Target, dynein light chain: MDNEVEKADAKAATPASERLEAQVKSADMNEDMQQESIDVAQEAMHKFNIEKDIAHHIKKTFDERKGATWHCIVGRNFGSFVTHETKHFIYFYLGHVAILLFKTQ

Starting antibody Fv, numbered sequentially along each chain: VH: QVQLQQSGAELSKPGASVKMSCKASGYTFTDYNMHWIKQRPGQGLEWIGYINTFDGETEYNQNFKDKATLTADKSSSTAYMELSSLTSEDSAVYYCARLANNEAYWGQGTTLTVSS VL: DIQLTQSPSSLAVSAGDNVTMSCKSSQSLFDDLLQRNLLAWYQQKPGQSPKLLIYWASTRYSGVPDRFTGSGSGTDFTLTISRVQVEDLAIYYCHQSNEPRTFGGGTKLEIK

Predicted complex (target, then binder):
Amino acid sequence: MDNEVEKADAKAATPASERLEAQVKSADMNEDMQQESIDVAQEAMHKFNIEKDIAHHIKKTFDERKGATWHCIVGRNFGSFVTHETKHFIYFYLGHVAILLFKTQ
Amino acid sequence: QVQLQQSGAELSKPGASVKMSCKASGYTFTDYNMHWIKQRPGQGLEWIGYINTFDGETEYNQNFKDKATLTADKSSSTAYMELSSLTSEDSAVYYCARLANNEAYWGQGTTLTVSS
Amino acid sequence: DIQLTQSPSSLAVSAGDNVTMSCKSSQSLFDDLLQRNLLAWYQQKPGQSPKLLIYWASTRYSGVPDRFTGSGSGTDFTLTISRVQVEDLAIYYCHQSNEPRTFGGGTKLEIK
Repeated sequence: MDNEVEKADAKAATPASERLEAQVKSADMNEDMQQESIDVAQEAMHKFNIEKDIAHHIKKTFDERKGATWHCIVGRNFGSFVTHETKHFIYFYLGHVAILLFKTQ
Repeated sequence: QVQLQQSGAELSKPGASVKMSCKASGYTFTDYNMHWIKQRPGQGLEWIGYINTFDGETEYNQNFKDKATLTADKSSSTAYMELSSLTSEDSAVYYCARLANNEAYWGQGTTLTVSS
Repeated sequence: DIQLTQSPSSLAVSAGDNVTMSCKSSQSLFDDLLQRNLLAWYQQKPGQSPKLLIYWASTRYSGVPDRFTGSGSGTDFTLTISRVQVEDLAIYYCHQSNEPRTFGGGTKLEIK
């Protein structure tokens, strides 16, 4: 268990016991952006409890910070096959929730 | 800090409409849904619905679909609820609340009295 | 709709007593997406708006004294208040956050 990573990501309002374990399954994305994807997803799951609203928050945040157009899918049991802009793709789990985030041009 | 300041008490007659407000401060208004809750005197809490303050989409308790209309103004960070066709059953305290999974902030409540 | 049934509807105790109250749900409140029971406890003192005490069935909200303990899972939940103090006079509501959100009928705690 890497508590230093959780401390580095946590602001004062998000205790380590409330963060879900992240597991990157597939990525074509630089490491800083991967960590940002995980952080934004953790925040979204504290704010919302519906998959659609979680996905919307993540997509909105990345559109605002990184430019359009991002797409986000949140769920547990889905298959996917997508085409994405190089260096702008991540597929990861938070706990048992799968999160697919990618950019298209 | 986070504050939800609700509009003042209302006295209305049956059949009228009333619109009450909930002004948010201390956070990014569009990052959270705004919920509304009814509490009749001596009774419990009843969820009315919420509005997504970013896109204006609403969800209503079925019991309130023909009674309440939720709106939001991003520029003033203010949520609104309009109650129509008032009856004595609408006399209650109405709360706005920002409800996340791990925290909650409630306004002070707006008292509505409907009397003939 | 998910119905929450609280019991007892009221109780009176002496300061220093321990109390336990129940909230039973008509359906499981375990949310597979969040891996949490979406059950919260609120305290409402006379003339005040509700205040969050417990979320996810058993997690105390910031600033809530540790004499407040939430427990249970699925459909059966309990709030325990140890060493009850005079300022604990309130109505306690359970709340579930599936749609539509619903509240229990409340348990009124009085101090003799």

All structures and binding effects here are computed predictions, not measurements.

## Round 1: VH T30D and N52D

With VH T30D in CDR-H1 and N52D in CDR-H2, predicted affinity is higher. VH N52 only grazes target D53, whereas the aspartate forms a salt bridge with target K52, which VH E57 lets go. That pairing plausibly outweighs the like charge of nearby target D53. VH position 30 stays peripheral. Both swaps enter the template, the running best design.

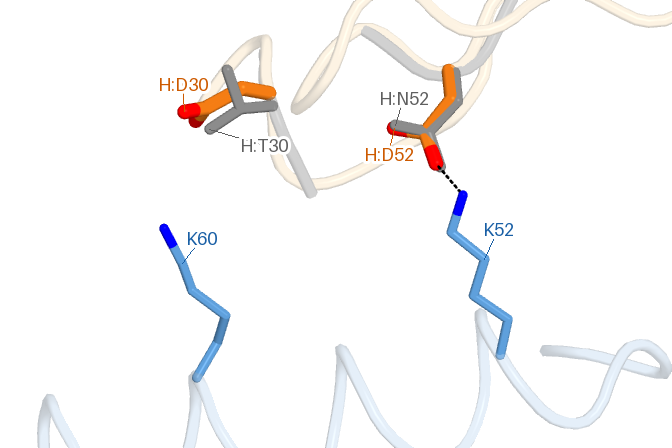
VH N52D and T30D near target K52 and K60, with old side chains gray, new ones orange and target residues blue. Only one of the repeated predictions is pictured each time, with dashes for its possible hydrogen bonds; the discussion ignores those that don't recur across predictions.

## Round 2: VH D31E and Y32Q

The CDR-H1 swaps VH D31E and Y32Q are predicted to be deleterious. The longer acid keeps the salt bridge to target K60. Glutamine still rests against target F48 but lacks the tyrosine's hydrogen bond to target K47, a possible cause of the decline. The template stays.

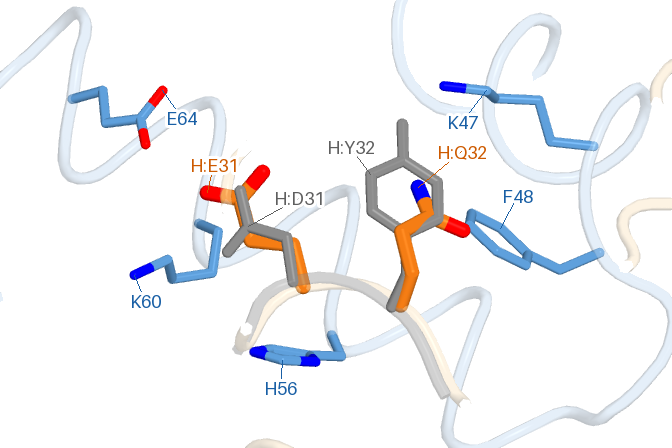
VH D31E and Y32Q with target K47, F48, K60 and E64.

## Round 3: VH D55Y and VL L38R

Combining VH D55Y (CDR-H2) with VL L38R (CDR-L1) gives much lower predicted affinity. Tyrosine gives up the aspartate's salt bridge to target K52 and finds no lasting contact. Arginine, like leucine, lies against target N49, and adds a hydrogen bond to its backbone. The lost charge pair is the more obvious suspect, but neither swap is tested alone. Both are dropped.

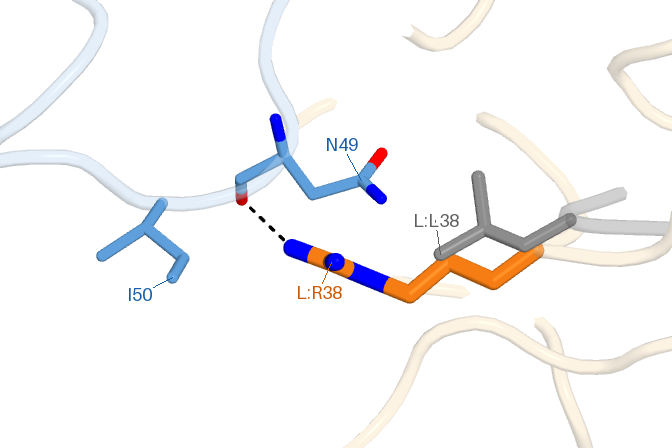
VL L38R beside target N49 and I50.

## Round 4: VH A100V and VL W56F

VH A100V in CDR-H3 and VL W56F in CDR-L2 are together predicted to be beneficial. Alanine touches target K47, while the bulkier valine also reaches F48, which may improve nonpolar packing. Phenylalanine preserves the tryptophan's contact with target H46 using a smaller ring. The pair joins the template, with individual contributions unresolved.

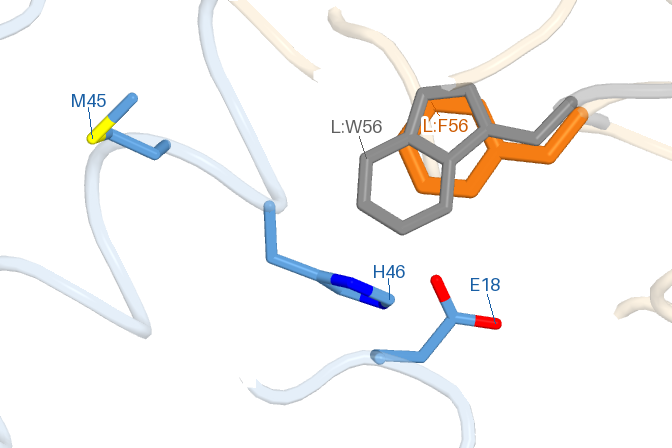
VL W56F with target E18, M45 and H46.

## Round 5: VH V100K

Predicted affinity is far lower with VH V100K. Lysine gains a salt bridge to target E43 but loses valine's contact with F48, and the pose shifts. VH D31 parts from target K60, and VH Y32 from target K47 and F48. A long, charged side chain seems to fit poorly here, even with an acidic partner available. Valine stays.

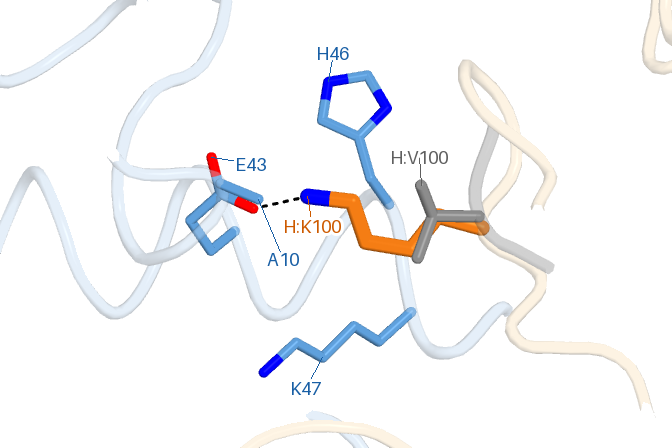
VH V100K with target E43, H46 and K47, the old binder overlaid on the new pose.

## Round 6: VL R36Q and F56A

The pairing of VL R36Q (CDR-L1) and F56A (CDR-L2) is predicted to be strongly deleterious. Arginine lies along target E18 and hydrogen-bonds to its backbone, whereas glutamine merely brushes target M45. Alanine loses the ring's packing against target H46, and VH N101 loses its hydrogen bond to that residue's backbone. Either shortening could be responsible, and neither is kept.

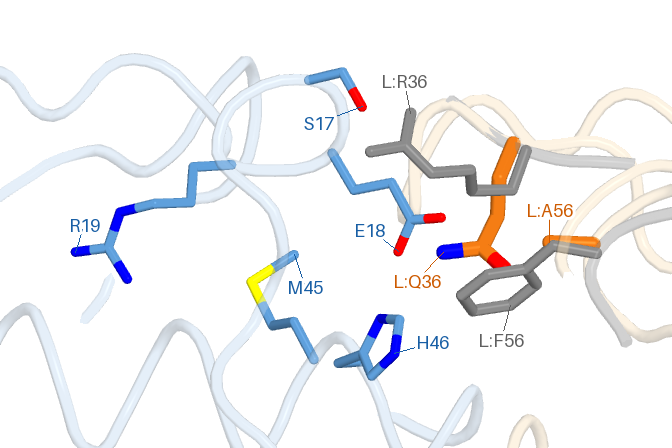
VL R36Q and F56A near target E18, M45 and H46.

## Round 7: VH D31G and VL D32S

VH D31G with VL D32S (CDR-L1) lowers predicted affinity sharply. In the template, VH D31 pairs with target K60, while VL D32 pairs with target R76 and hydrogen-bonds to H96. Neither replacement can form a salt bridge, but the variant cannot be placed reliably on the target, so its contacts are unknown. The template is unchanged.

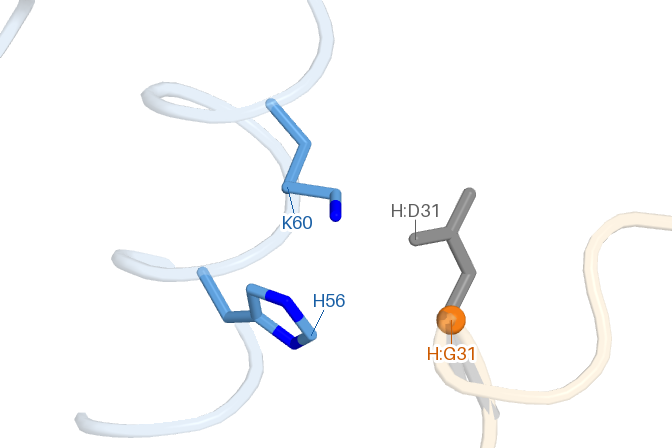
VH D31G near target H56 and K60, overlaid on the earlier design's pose.

## Round 8: VH D52W and VL F56Y

For VH D52W plus VL F56Y, predicted affinity is lower. Tryptophan forfeits the salt bridge to target K52 and only skims D53. The new tyrosine still sits against target H46, but neighboring VL Y55, a framework residue, loses its hydrogen bond to that histidine. Both losses could matter, and the swaps are discarded.

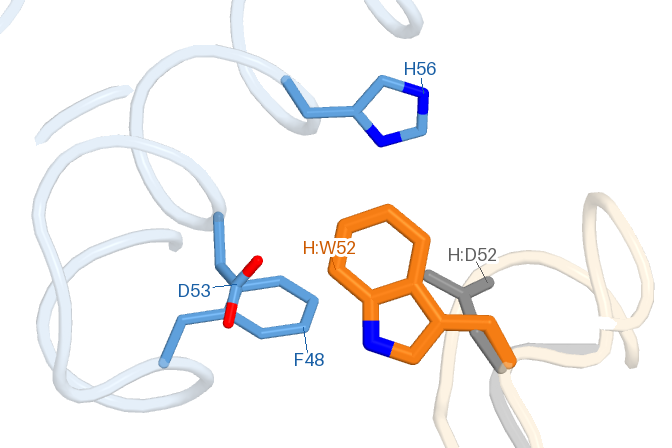
VH D52W with target F48, D53 and H56, the old binder overlaid on the new pose.

## Round 9: VH N101H

VH N101H in CDR-H3 is predicted to be highly deleterious. The asparagine side chain hydrogen-bonds to the backbone of target H46 and K47. Histidine lies along target H46 to N49 and bonds to the N49 backbone instead. Meanwhile, VL D32, L34 and Y55 lose interactions with target R76, N49 and H46, respectively, suggesting that the ring unsettles the surrounding fit. Asparagine is retained.

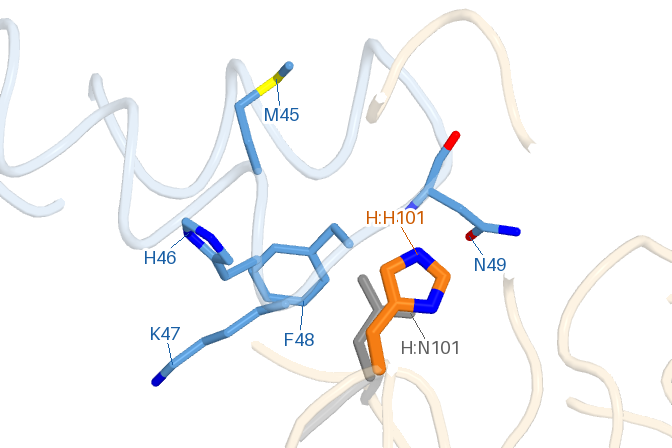
VH N101H against target M45 through N49.

## Round 10: VH D30S

VH D30S is predicted to be neutral. Aspartate has only glancing contact with target H56 and K60, and serine with H56. The charge seems dispensable, which points to VH N52D as the likelier source of the gain in round 1. The template keeps VH D30.

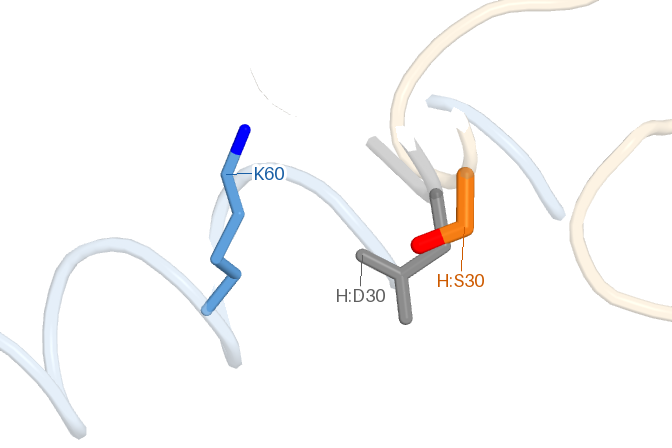
VH D30S near target K60.

## Round 11: VH N101K and E103L

Predicted affinity falls steeply with the CDR-H3 swaps VH N101K and E103L. No dependable pose emerges. VH E103 hardly reaches target K47 in the template, whereas VH N101 is closely bonded to the target backbone. Losing that compact amide would fit round 9, although the leucine may contribute. Neither swap is carried forward.

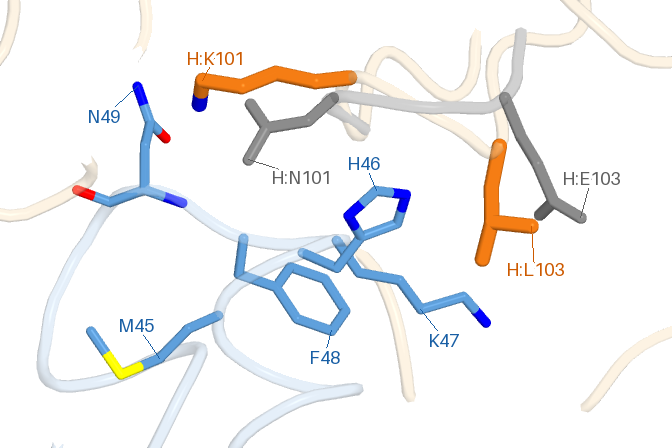
VH N101K and E103L beside target M45 through N49, overlaid on the earlier design's pose.

## Round 12: VH N33G

With VH N33G in CDR-H1, predicted affinity is about the same. Glycine loses the asparagine's hydrogen bond to target D53, and VH N101 gives up some contact with target H46 and F48. A new salt bridge between VH E103 and target K47 may compensate. The template stands.

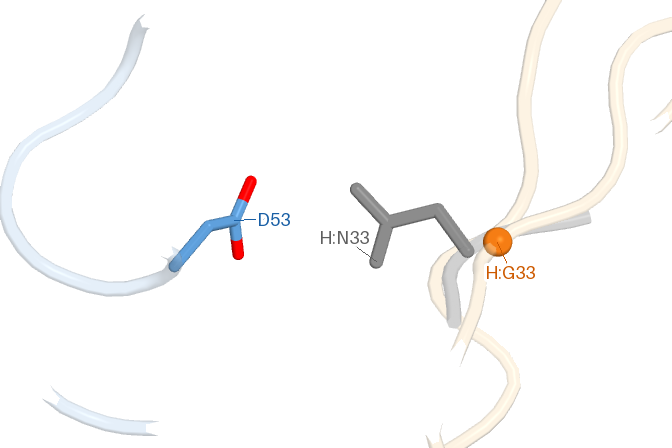
VH N33G near target D53.

## Round 13: VL F56Y

On its own, VL F56Y is predicted to be deleterious. The ring stays against target H46 and gains a hydrogen bond to its backbone, but VL Y55 again loses its own bond to that residue, apparently a poor trade. This swap could therefore explain the decline in round 8, leaving the cost of VH D52W uncertain. Phenylalanine remains.

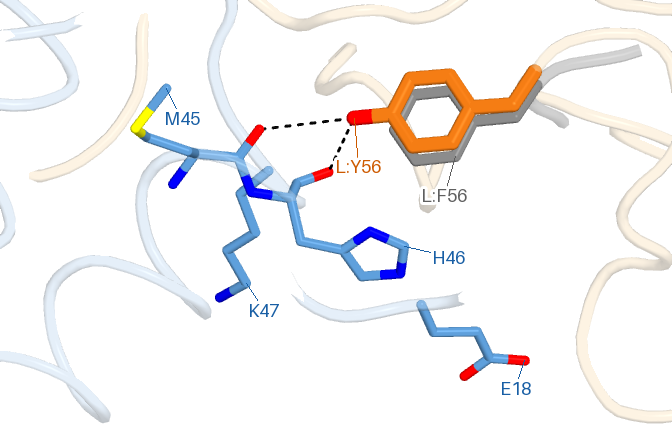
VL F56Y with target E18, M45, H46 and K47.

## Round 14: VL D32N

VL D32N leaves predicted affinity essentially unchanged. The salt bridge to target R76 and hydrogen bond to H96 give way to a hydrogen bond from the binder's backbone to R76. This charge looks optional, making VH D31G more suspect in round 7, though serine need not behave like asparagine. The swap is not adopted.

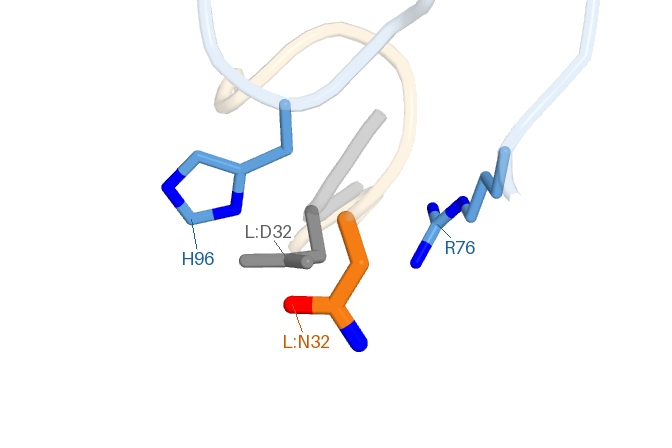
VL D32N beside target R76 and H96.

## Round 15: VL L33Y

For VL L33Y in CDR-L1, predicted affinity is higher. Leucine rests against target E51 and V97. Tyrosine extends that packing to target R76 and H96, and hydrogen-bonds to E51 and the backbone of G75 and R76. A ring with a polar tip seems well matched to this partly polar site, even though VL D32 loses its salt bridge to target R76. This becomes the template.

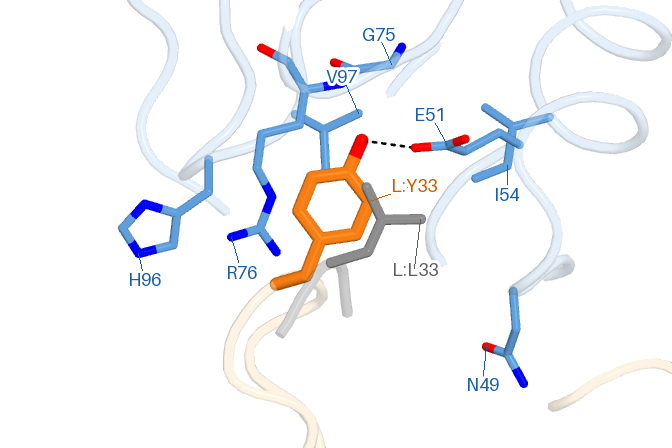
VL L33Y among target E51, G75, R76, H96 and V97.

## Round 16: VH V100K and VL Y33I

Together, VH V100K and VL Y33I are predicted to be severely deleterious, and the modelled pose is unreliable. Lysine replaces the valine that sits against target K47 and F48, and isoleucine lacks tyrosine's ring and hydroxyl. VH V100K already carries a large penalty alone in round 5, so the isoleucine's share is unknown. Both are rejected.

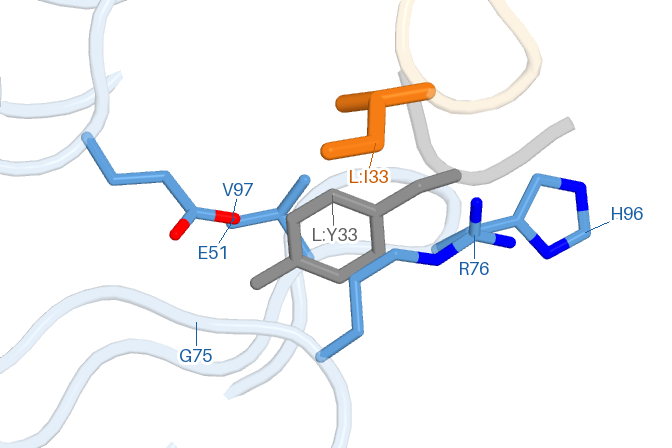
VL Y33I near target E51, G75, R76, H96 and V97.

## What the predictions favor

The best design comes from round 15 and carries VH T30D, N52D and A100V with VL L33Y and W56F. Its interface is confidently modelled, and its predicted affinity is much higher than at the start.

Final sequence: VH: QVQLQQSGAELSKPGASVKMSCKASGYTFDDYNMHWIKQRPGQGLEWIGYIDTFDGETEYNQNFKDKATLTADKSSSTAYMELSSLTSEDSAVYYCARLVNNEAYWGQGTTLTVSS VL: DIQLTQSPSSLAVSAGDNVTMSCKSSQSLFDDYLQRNLLAWYQQKPGQSPKLLIYFASTRYSGVPDRFTGSGSGTDFTLTISRVQVEDLAIYYCHQSNEPRTFGGGTKLEIK

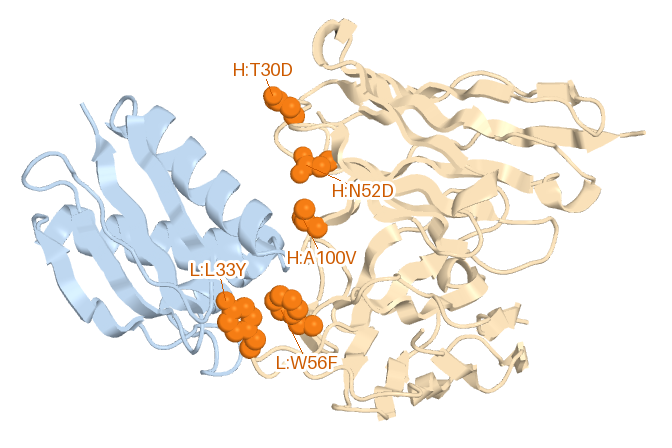
The final complex, with the target pale blue, the binder pale orange and side chains that differ from the start as orange spheres.

Around target H46 to N49, the predictions favor a compact nonpolar residue such as valine at VH 100, asparagine at VH 101 to bond with the backbone, and phenylalanine at VL 56 beside VL Y55. At VL 33 they favor tyrosine, which offers both packing and hydrogen bonds between target E51, R76 and V97.

Mostly on the evidence of paired swaps, they also favor acids at VH 52 and 55 facing target K52, an acid at VH 31 facing target K60, and keeping VH Y32 and VL R36. VH 30, VH 33 and VL 32 each tolerate the single swap tried.

The changes to avoid are lysine at VH 100, larger side chains at VH 101 and tyrosine at VL 56. A new salt bridge or hydrogen bond can come with lower predicted affinity when neighboring contacts are lost.